Scientist: How does a binder grip a helical surface where small alanines lie among charged lysine, arginine and aspartate side chains? The target is large ribosomal subunit protein uL18 from Verrucomicrobiota, and the binder is a nanobody.

Target: MKFLKKKELEQKRRWRVRAKVVGSAERPRLSLCLSNKHIYAQCIDDKLGKTLVSLCSTSKELAGEKLLPNVAGTQALGAKFGEKLKAAGISAVVFDRGSRRYHGCVKSFADAVRAAGINF

Starting nanobody: QLQLVESGGGLVQPGGSLRLSCEASGSISGIDLMAWYRQAPGKQRELVAWISSGGNTYYADSVKGRFTISRDNAKNTVYLQMNSLRPEDTAIYYCAAIESRGDETERHWGKGTPVTVSS

Folding the sequences together gives this model.
């Protein structure tokens, strides 16, 4: 029962991912990428094909603070990225989490961005 | 259902200290982010600090080094220790619980506690 229910939920998440998330100037696409060593966040206007705001975990504007791709690191990056979004005049986004579950690092990042006052 | 009640605000001189408390009507152990916000007259509400269930903290640049957030899950209470207060810290301070429900996040607000920093 539990195993089959979990697999069914994972498949529903995959189906939602196939629906393409498209950003605009009014609600740009918030994209999060986690690699083995880095965290990348971008906010993209898909109509113009332009990245409006970005932040990498190794960026110099983080004053040499090394943010690892874990819960703590994604929380910290999310907080800073939320501040950058507000400074750029962005108050609402569409979150593109890809096929990843809304748990762990993805949730930590998203919650921190929302705490900064960004709506999605 | 969750209710948040702030206390500890008041009038204080520049350089002084205050400790704000936020008592929850229920368990906060399952709530990932507990936060303090503030709203000065004529300004938008802004994030001051948050603390995660795992103990990770965040501070706005304007308060870093002067304010300390903590949480006591056993008492369902969140604290904000405010040191070296400045006139710019004058605001109504709000406690918030930040909960995720599926793909959405809700903020549960307290009613606020006023803080005035003035000579």
């Amino acid at each position: 029962m539990k195993f089959l229910k979990k697999k069914e939920l994972e498949q529903k998440r995959r189906w939602r991912v196939r629906a393409k998330v498209v950003g605009s100037a009014e609600r740009p696409r918030l994209s999060l990428c986690l690699s083995n060593k880095h965290i990348y966040a971008q906010c993209i206007d898909d109509k113009l094909g332009k990245t409006l705001v970005s932040l990498c975990s190794t960026s110099k504007e983080l004053a040499g603070e090394k943010l690892l791709p874990n819960v703590a690191g994604t929380q910290a990056l999310g907080a800073k990225f939320g501040e950058k979004l507000k400074a750029a005049g962005i108050s609402a986004v569409v979150f593109d989490r890809g096929s990843r579950r809304y748990h762990g690092c993805v949730k930590s990042f998203a919650d921190a961005v929302r705490a900064a006052g960004i709506n999605f | 259902q969750l209710q948040l009640v702030e206390s500890g605000g008041g009038l204080v001189q520049p350089g002084g200290s205050l400790r704000l408390s936020c008592e929850a009507s229920g368990s906060i152990s399952g709530i990932d982010l507990m936060a303090w916000y503030r709203q000065a007259p004529g300004k938008q509400r802004e994030l001051v600090a948050w603390i995660s269930s795992g103990g990770n903290t965040y501070y706005a640049d304007s308060v870093k080094g002067r304010f300390t957030i903590s949480r006591d899950n056993a008492k369902n209470t969140v604290y904000l220790q405010m040191n070296s207060l400045r006139p710019e810290d004058t605001a109504i301070y709000y406690c918030a619980a930040i909960e995720s429900r599926g793909d959405e996040t809700e903020r549960h607000w307290g009613k606020g506690t006023p803080v005035t920093v003035s000579s």

Colleague: All structures and binding effects here come from prediction, not laboratory measurement. Numbering runs sequentially along each chain and follows no antibody scheme. The starting nanobody is our first baseline.

Scientist: The first variant has Tyr58Val and Arg107Asp. In the binder, CDR2's Tyr58 rests on target Ala79 and hydrogen-bonds to Glu83, while CDR3's Arg107 bonds to the target's Arg114 backbone. With only these replacements, would binding stay the same?

Colleague: No, it is predicted to decrease. No reliable pose emerges, so lost contacts at either position are only a plausible cause. The baseline stays.

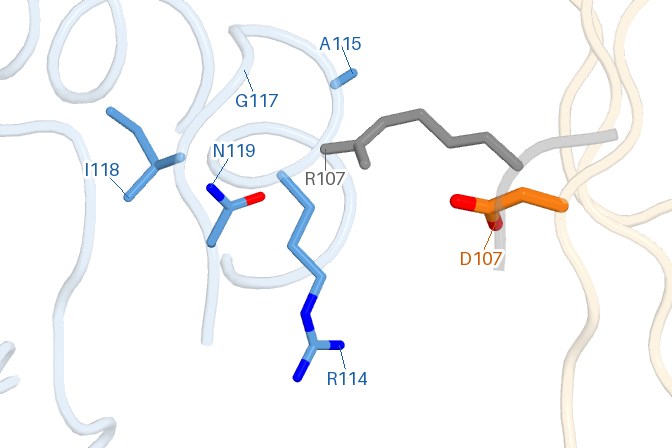
Arg107Asp overlaid on the earlier pose near target Arg114 and Asn119, with the old side chain gray, the new orange and target residues blue. In every panel, a dashed line is a polar contact in that particular model; a bond that most other predictions lack is treated as absent in the text.

Scientist: In CDR3, Ile98 touches target Ala115, and Glu99 has no stable contact. Is binding lower or higher after Ile98Phe and Glu99Leu?

Colleague: Higher, by prediction, and this becomes the baseline. Phe98 reaches target Arg114 as well as Ala115, while Leu99 finds no steady partner. Binder Ser100 switches its hydrogen bond from target Asp111 to Lys107, and binder Asp61 loses its salt bridge to target Lys80. A broad ring may suit arginine's long side chain, though neither replacement is tested alone.

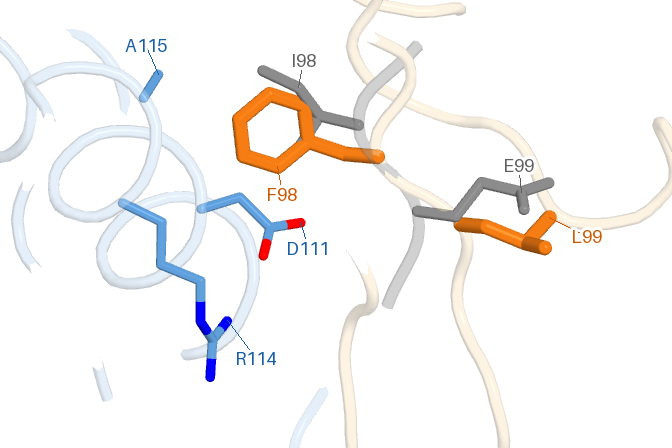
Ile98Phe and Glu99Leu with target Asp111, Arg114 and Ala115.

Scientist: Neither Gly54 in CDR2 nor Glu106 in CDR3 holds on to the target. Is Gly54Glu with Glu106Tyr a neutral change?

Colleague: No, the predicted benefit is large, and both carry forward. Glu54 lies against target Lys107 and forms a salt bridge, which probably outweighs its closeness to the negative Asp111. Tyr106 makes no lasting contact. The pose also shifts: binder Trp50 gains target Asp111 and Ala115, and binder Thr57 makes a backbone hydrogen bond to target Gln75. Binder Asn56 and Tyr58 lose their hydrogen bonds, and Phe98 leaves Ala115, so more changes than one charge pair.

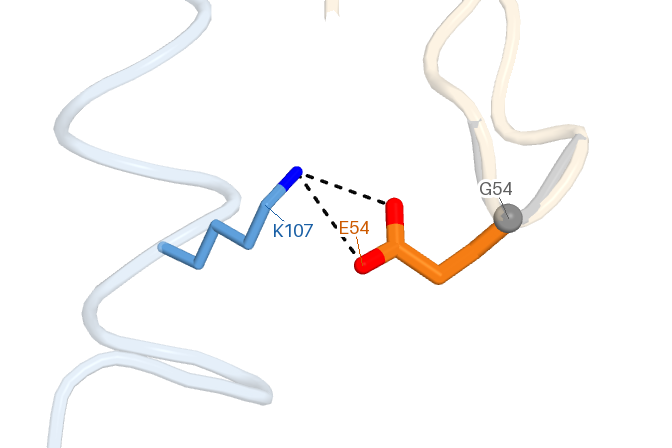
Gly54Glu beside target Lys107, with the old binder overlaid on the new pose.

Scientist: Trp50 in CDR2 now covers target Gln75, Asp111, Ala112 and Ala115, while binder Arg107 only grazes the area around target Arg114. If Trp50Tyr and Arg107Met were the only differences, would binding remain the same?

Colleague: No, it is expected to increase, giving a new baseline. Tyr50 gives up Gln75, keeps the other contacts and hydrogen-bonds to the Ala112 backbone. Met107 has no steady contact, and binder Glu54 no longer crowds target Asp111. The smaller ring may fit this helix better, although Met107 could contribute.

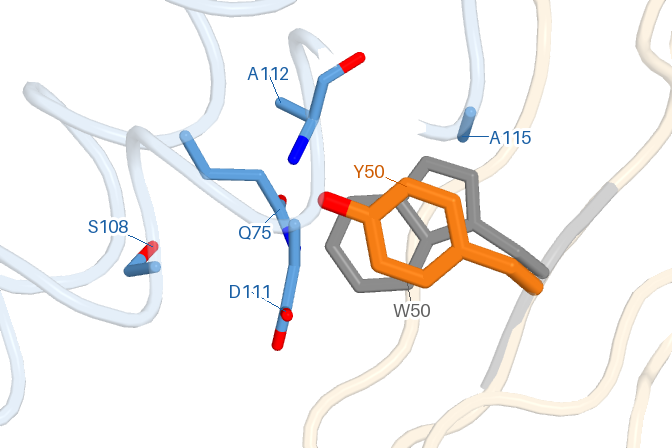
Trp50Tyr with target Gln75, Asp111, Ala112 and Ala115.

Scientist: Binder Tyr50 sits on that helix, while Thr105 in CDR3 touches target Arg114 and shares a backbone hydrogen bond with Phe120. Is binding lower or higher after Tyr50Trp and Thr105Tyr?

Colleague: Lower, in the prediction. Trp50 regains Gln75 but lacks the bond to Ala112. Tyr105 keeps Arg114 but loses Phe120, and a salt bridge from binder Glu104 to target Arg27 disappears. This pair alone cannot show which loss matters.

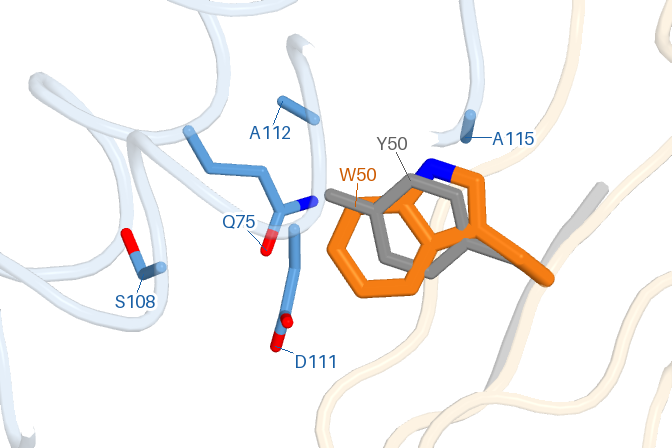
Tyr50Trp with target Gln75, Asp111, Ala112 and Ala115.

Scientist: Asp103 in CDR3 has no stable partner, unlike Thr105 with target Arg114 and Phe120. Is Asp103Tyr with Thr105Tyr neutral?

Colleague: Yes, about neutral as modelled, so the baseline stands. Tyr103 stays unengaged, and Tyr105 touches Arg114. The links to target Phe120 and Arg27 vanish again, which suggests they are dispensable and points to Trp50 in the previous decline.

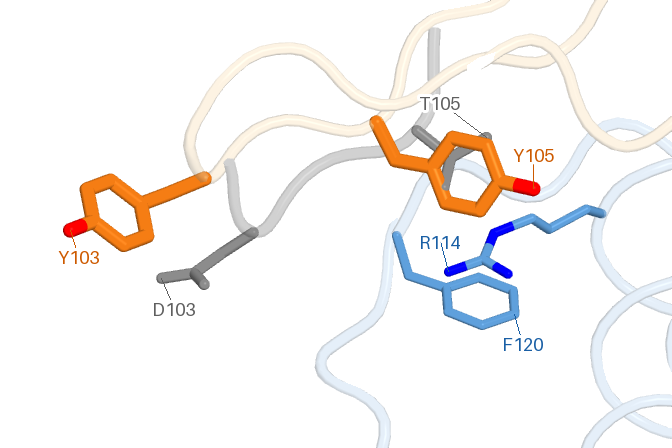
Thr105Tyr and Asp103Tyr with target Arg114 and Phe120.

Scientist: Suppose Tyr50Trp and Asp103Tyr are the only differences, replacing the ring bonded to target Ala112 and that unengaged aspartate. Would binding hold steady?

Colleague: No, predicted binding falls sharply. The binder shifts, leaving Trp50 on target Gln75 alone and Tyr103 against target Tyr102. Binder Asn56 and Tyr58 recover their hydrogen bonds, but Glu54 loses target Lys107 and Thr57 loses Gln75. The bulkier ring may favor a pose that sacrifices the salt bridge.

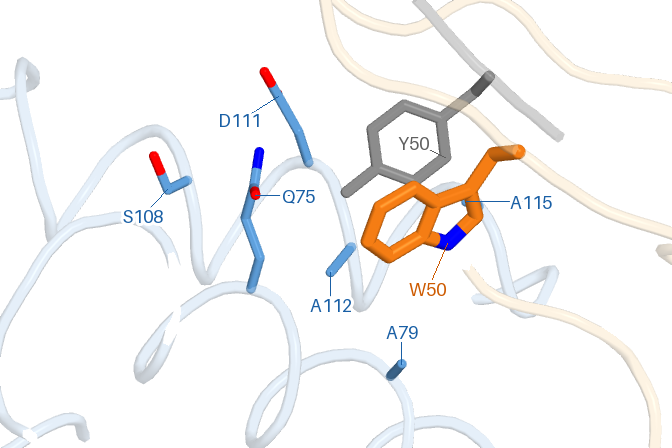
Tyr50Trp with target Gln75, Ala79, Asp111 and Ala112.

Scientist: Leu33 in CDR1 lies against target Asp111, and binder Phe98 against target Arg114. Is binding lower or higher after Leu33Arg and Phe98Leu?

Colleague: Much lower, by prediction, with no dependable pose. Arginine might seem a natural partner for aspartate, but its length could disrupt close packing, and leucine lacks phenylalanine's flat face. Either could be responsible.

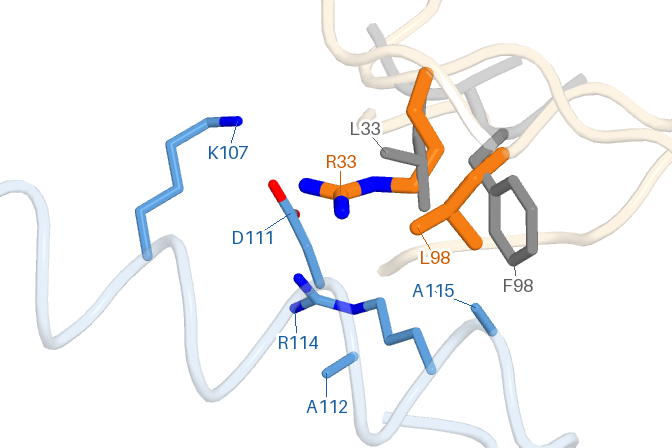
Leu33Arg and Phe98Leu overlaid on the earlier pose near target Lys107, Asp111 and Arg114.

Scientist: Binder Leu33 and Tyr50 both touch target Asp111. Is Leu33Thr with Tyr50Asp neutral for binding?

Colleague: No, it is predicted to be very detrimental, and the binder cannot be placed reliably. Both side chains shrink, and Asp50 would probably bring negative charge close to Asp111.

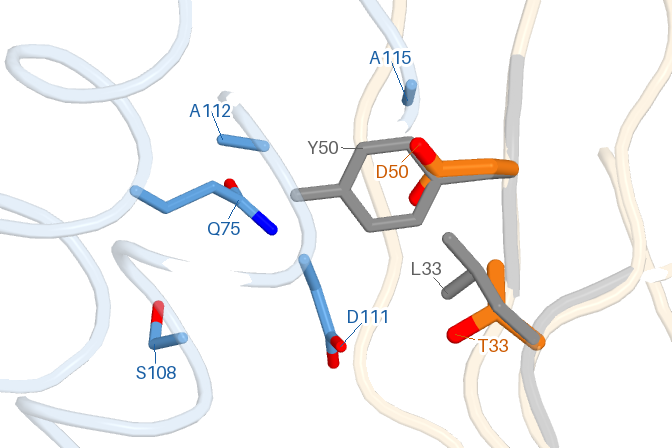
Tyr50Asp and Leu33Thr overlaid on the earlier pose near target Asp111, Ala112 and Ala115.

Scientist: Binder Tyr58 covers target Gln75 and Ala79, and binder Phe98 meets Arg114. With only Tyr58Thr and Phe98Asp, would binding be unchanged?

Colleague: No, computed binding drops greatly, leaving no trustworthy pose. Removing both rings probably costs more packing than any attraction between Asp98 and target Arg114 could repay.

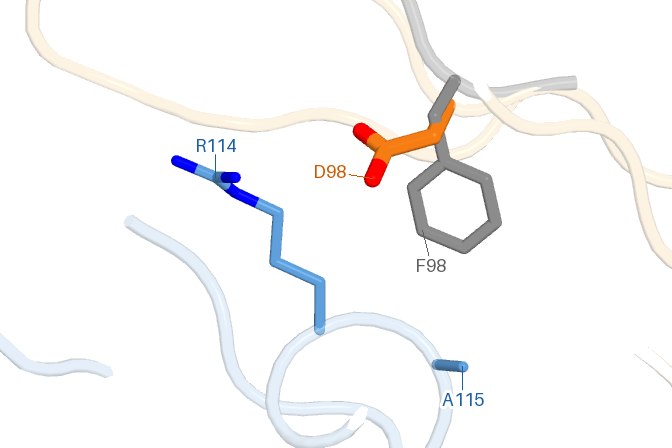
Phe98Asp overlaid on the earlier pose near target Arg114 and Ala115.

Scientist: Asp32 in CDR1 forms a salt bridge with target Lys107 but sits near Asp111, which binder Tyr50 touches. Is binding lower or higher after Asp32Asn and Tyr50Trp?

Colleague: Far lower, as modelled. Asn32 hydrogen-bonds to Asp111, but the pose moves, Trp50 retains only target Gln75, and neither binder position 32 nor Glu54 pairs with Lys107. Relieving the repulsion apparently cannot offset those losses.

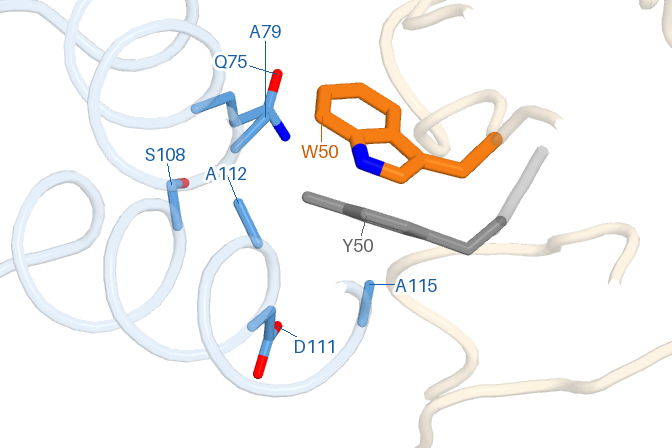
Tyr50Trp with target Gln75, Ala79, Asp111 and Ala115.

Scientist: Binder Glu54 pairs with target Lys107, and Tyr50 bonds to target Ala112. Is Tyr50Trp with Glu54Asp a neutral change?

Colleague: No, the predicted harm is large. Trp50 stays on the helix without that hydrogen bond, while Asp54 only brushes Lys107. Aspartate keeps the charge but seems too short for the salt bridge, probably compounding the cost of tryptophan.

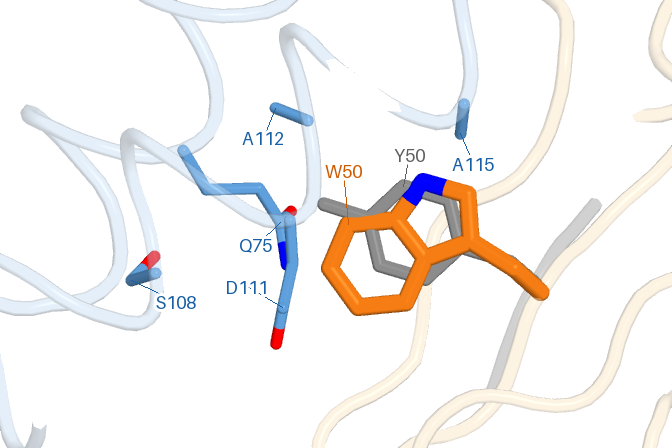
Tyr50Trp with target Gln75, Ser108, Asp111 and Ala112.

Scientist: Ser52 in CDR2 skims target Lys107 and Asp111, and binder Thr105 meets Arg114 and Phe120. If Ser52Ala and Thr105Tyr were the only differences, would binding remain the same?

Colleague: Yes, it is expected to stay about the same, and the baseline is kept. Ala52 skims the same residues, so the serine hydroxyl seems unimportant. Tyr105 again keeps Arg114 while the links to target Phe120 and Arg27 go.

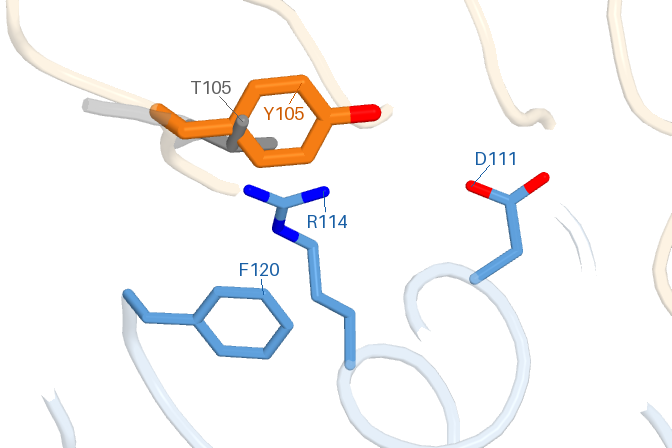
Thr105Tyr with target Asp111, Arg114 and Phe120.

Scientist: Binder Leu33 rests on target Asp111, while Asn56 in CDR2 just reaches target Val71. Is binding lower or higher after Leu33Asn and Asn56Tyr?

Colleague: Much lower in the prediction, with no settled pose to explain it. Every variant replacing Leu33 fares badly, hinting that its nonpolar bulk matters, but each has another replacement too. Here Tyr56 might crowd the target.

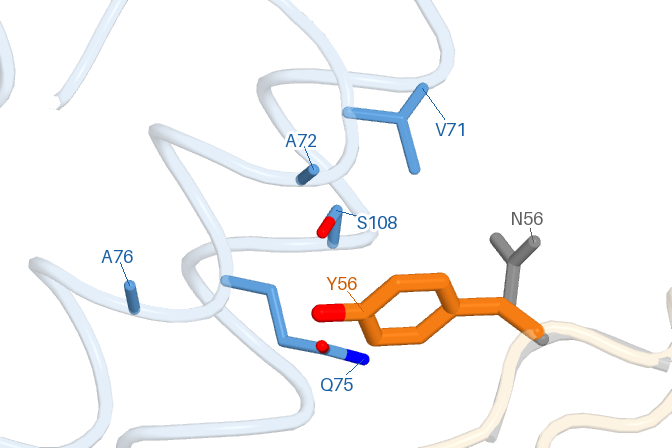
Asn56Tyr overlaid on the earlier pose near target Val71, Ala72 and Gln75.

Scientist: Tyr50Asp and Phe98Tyr change the rings lying on target Asp111 and Arg114, respectively. Is that neutral?

Colleague: No, it is computed to be strongly detrimental, and no convincing pose appears. Tyr98 preserves a ring, so an acid facing Asp111 and the alanines is the likelier cause, though that is inference.

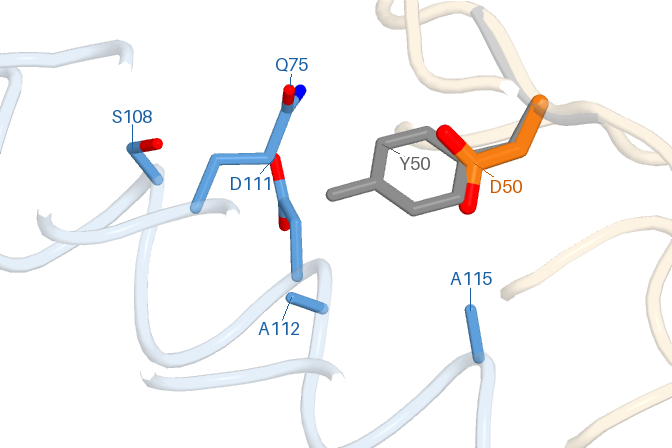
Tyr50Asp overlaid on the earlier pose near target Asp111, Ala112 and Ala115.

Scientist: Take those same binder rings, on target Asp111 and Arg114. Is binding lower or higher after Tyr50Phe and Phe98Trp?

Colleague: Neither; predicted binding is essentially the same, so the baseline stays. Phe50 covers target Gln75, Asp111, Ala112 and Ala115 without the hydrogen bond, and Trp98 spans Arg114 and Ala115. Ring size at position 50 may matter more than the hydroxyl, unless Trp98 compensates for its loss.

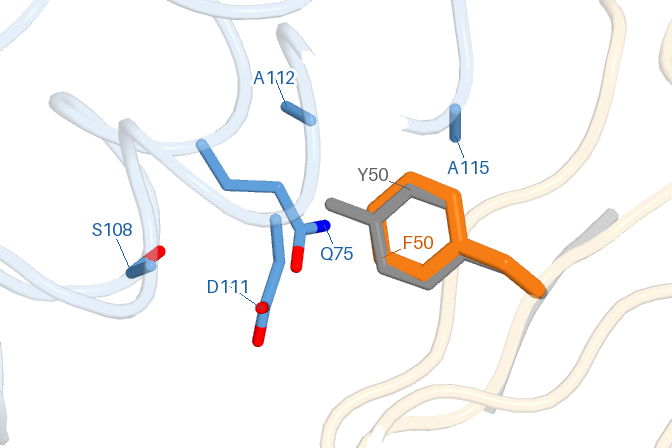
Tyr50Phe with target Gln75, Asp111, Ala112 and Ala115.

Scientist: Binder Tyr50 and Thr105 bond to the target backbone at Ala112 and Phe120. With only Tyr50Trp and Thr105Ser, would binding stay the same?

Colleague: No, it is predicted to fall steeply, and the pose is too uncertain to read contacts from. Losing threonine's methyl group may loosen packing against target Arg114, adding to a poorer fit of tryptophan.

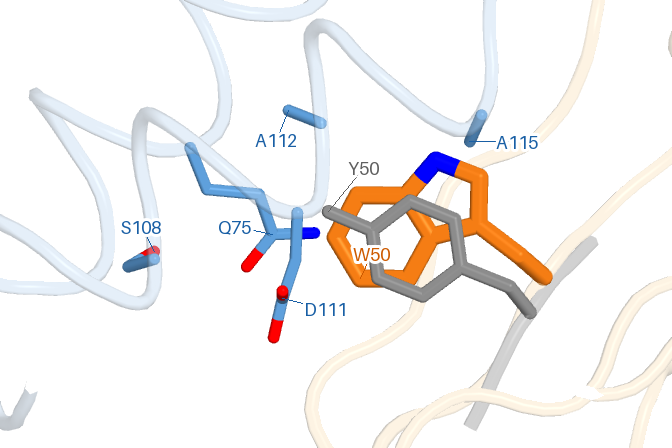
Tyr50Trp with target Ser108, Asp111, Ala112 and Ala115.

Scientist: Which design comes out best overall?

Colleague: The one carrying Trp50Tyr, Gly54Glu, Ile98Phe, Glu99Leu, Glu106Tyr and Arg107Met. It is predicted to bind far better than the start, with a confidently modelled interface.

Final nanobody: QLQLVESGGGLVQPGGSLRLSCEASGSISGIDLMAWYRQAPGKQRELVAYISSEGNTYYADSVKGRFTISRDNAKNTVYLQMNSLRPEDTAIYYCAAFLSRGDETYMHWGKGTPVTVSS

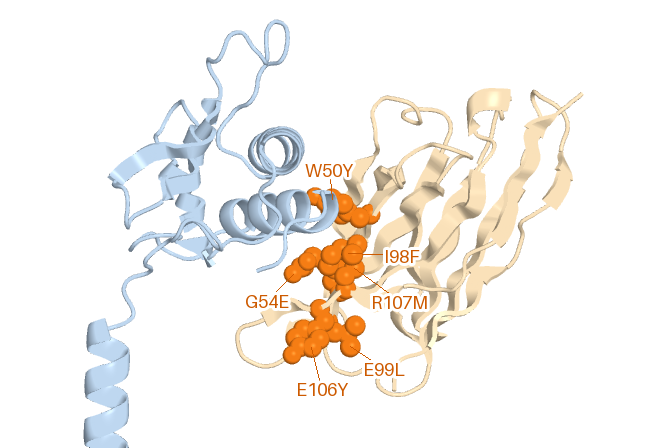
The whole final complex, with the target pale blue, the binder pale orange and side chains that differ from the start as orange spheres.

Scientist: So what does this target want from a binder?

Colleague: The predictions favor aromatic packing with acids placed beside it. Binder position 50 suits a single ring, tyrosine or perhaps phenylalanine, over target Asp111, Ala112 and Ala115, and position 98 suits an aromatic against target Arg114. Binder Glu54 has the reach to join Asp32 in pairing with target Lys107. They also favor keeping binder Leu33 on Asp111 and binder Tyr58 on Gln75 and Ala79, while framework Tyr37 and Leu47 meet Ala115.

Binder positions 52, 103 and 105 look more tolerant while Tyr50 is present. The predictions disfavor tryptophan or aspartate at 50, a shorter acid at 54, polar or charged residues at 33, and losing the rings at 58 and 98. Since the replacements all come in pairs, each preference for a single position remains an inference.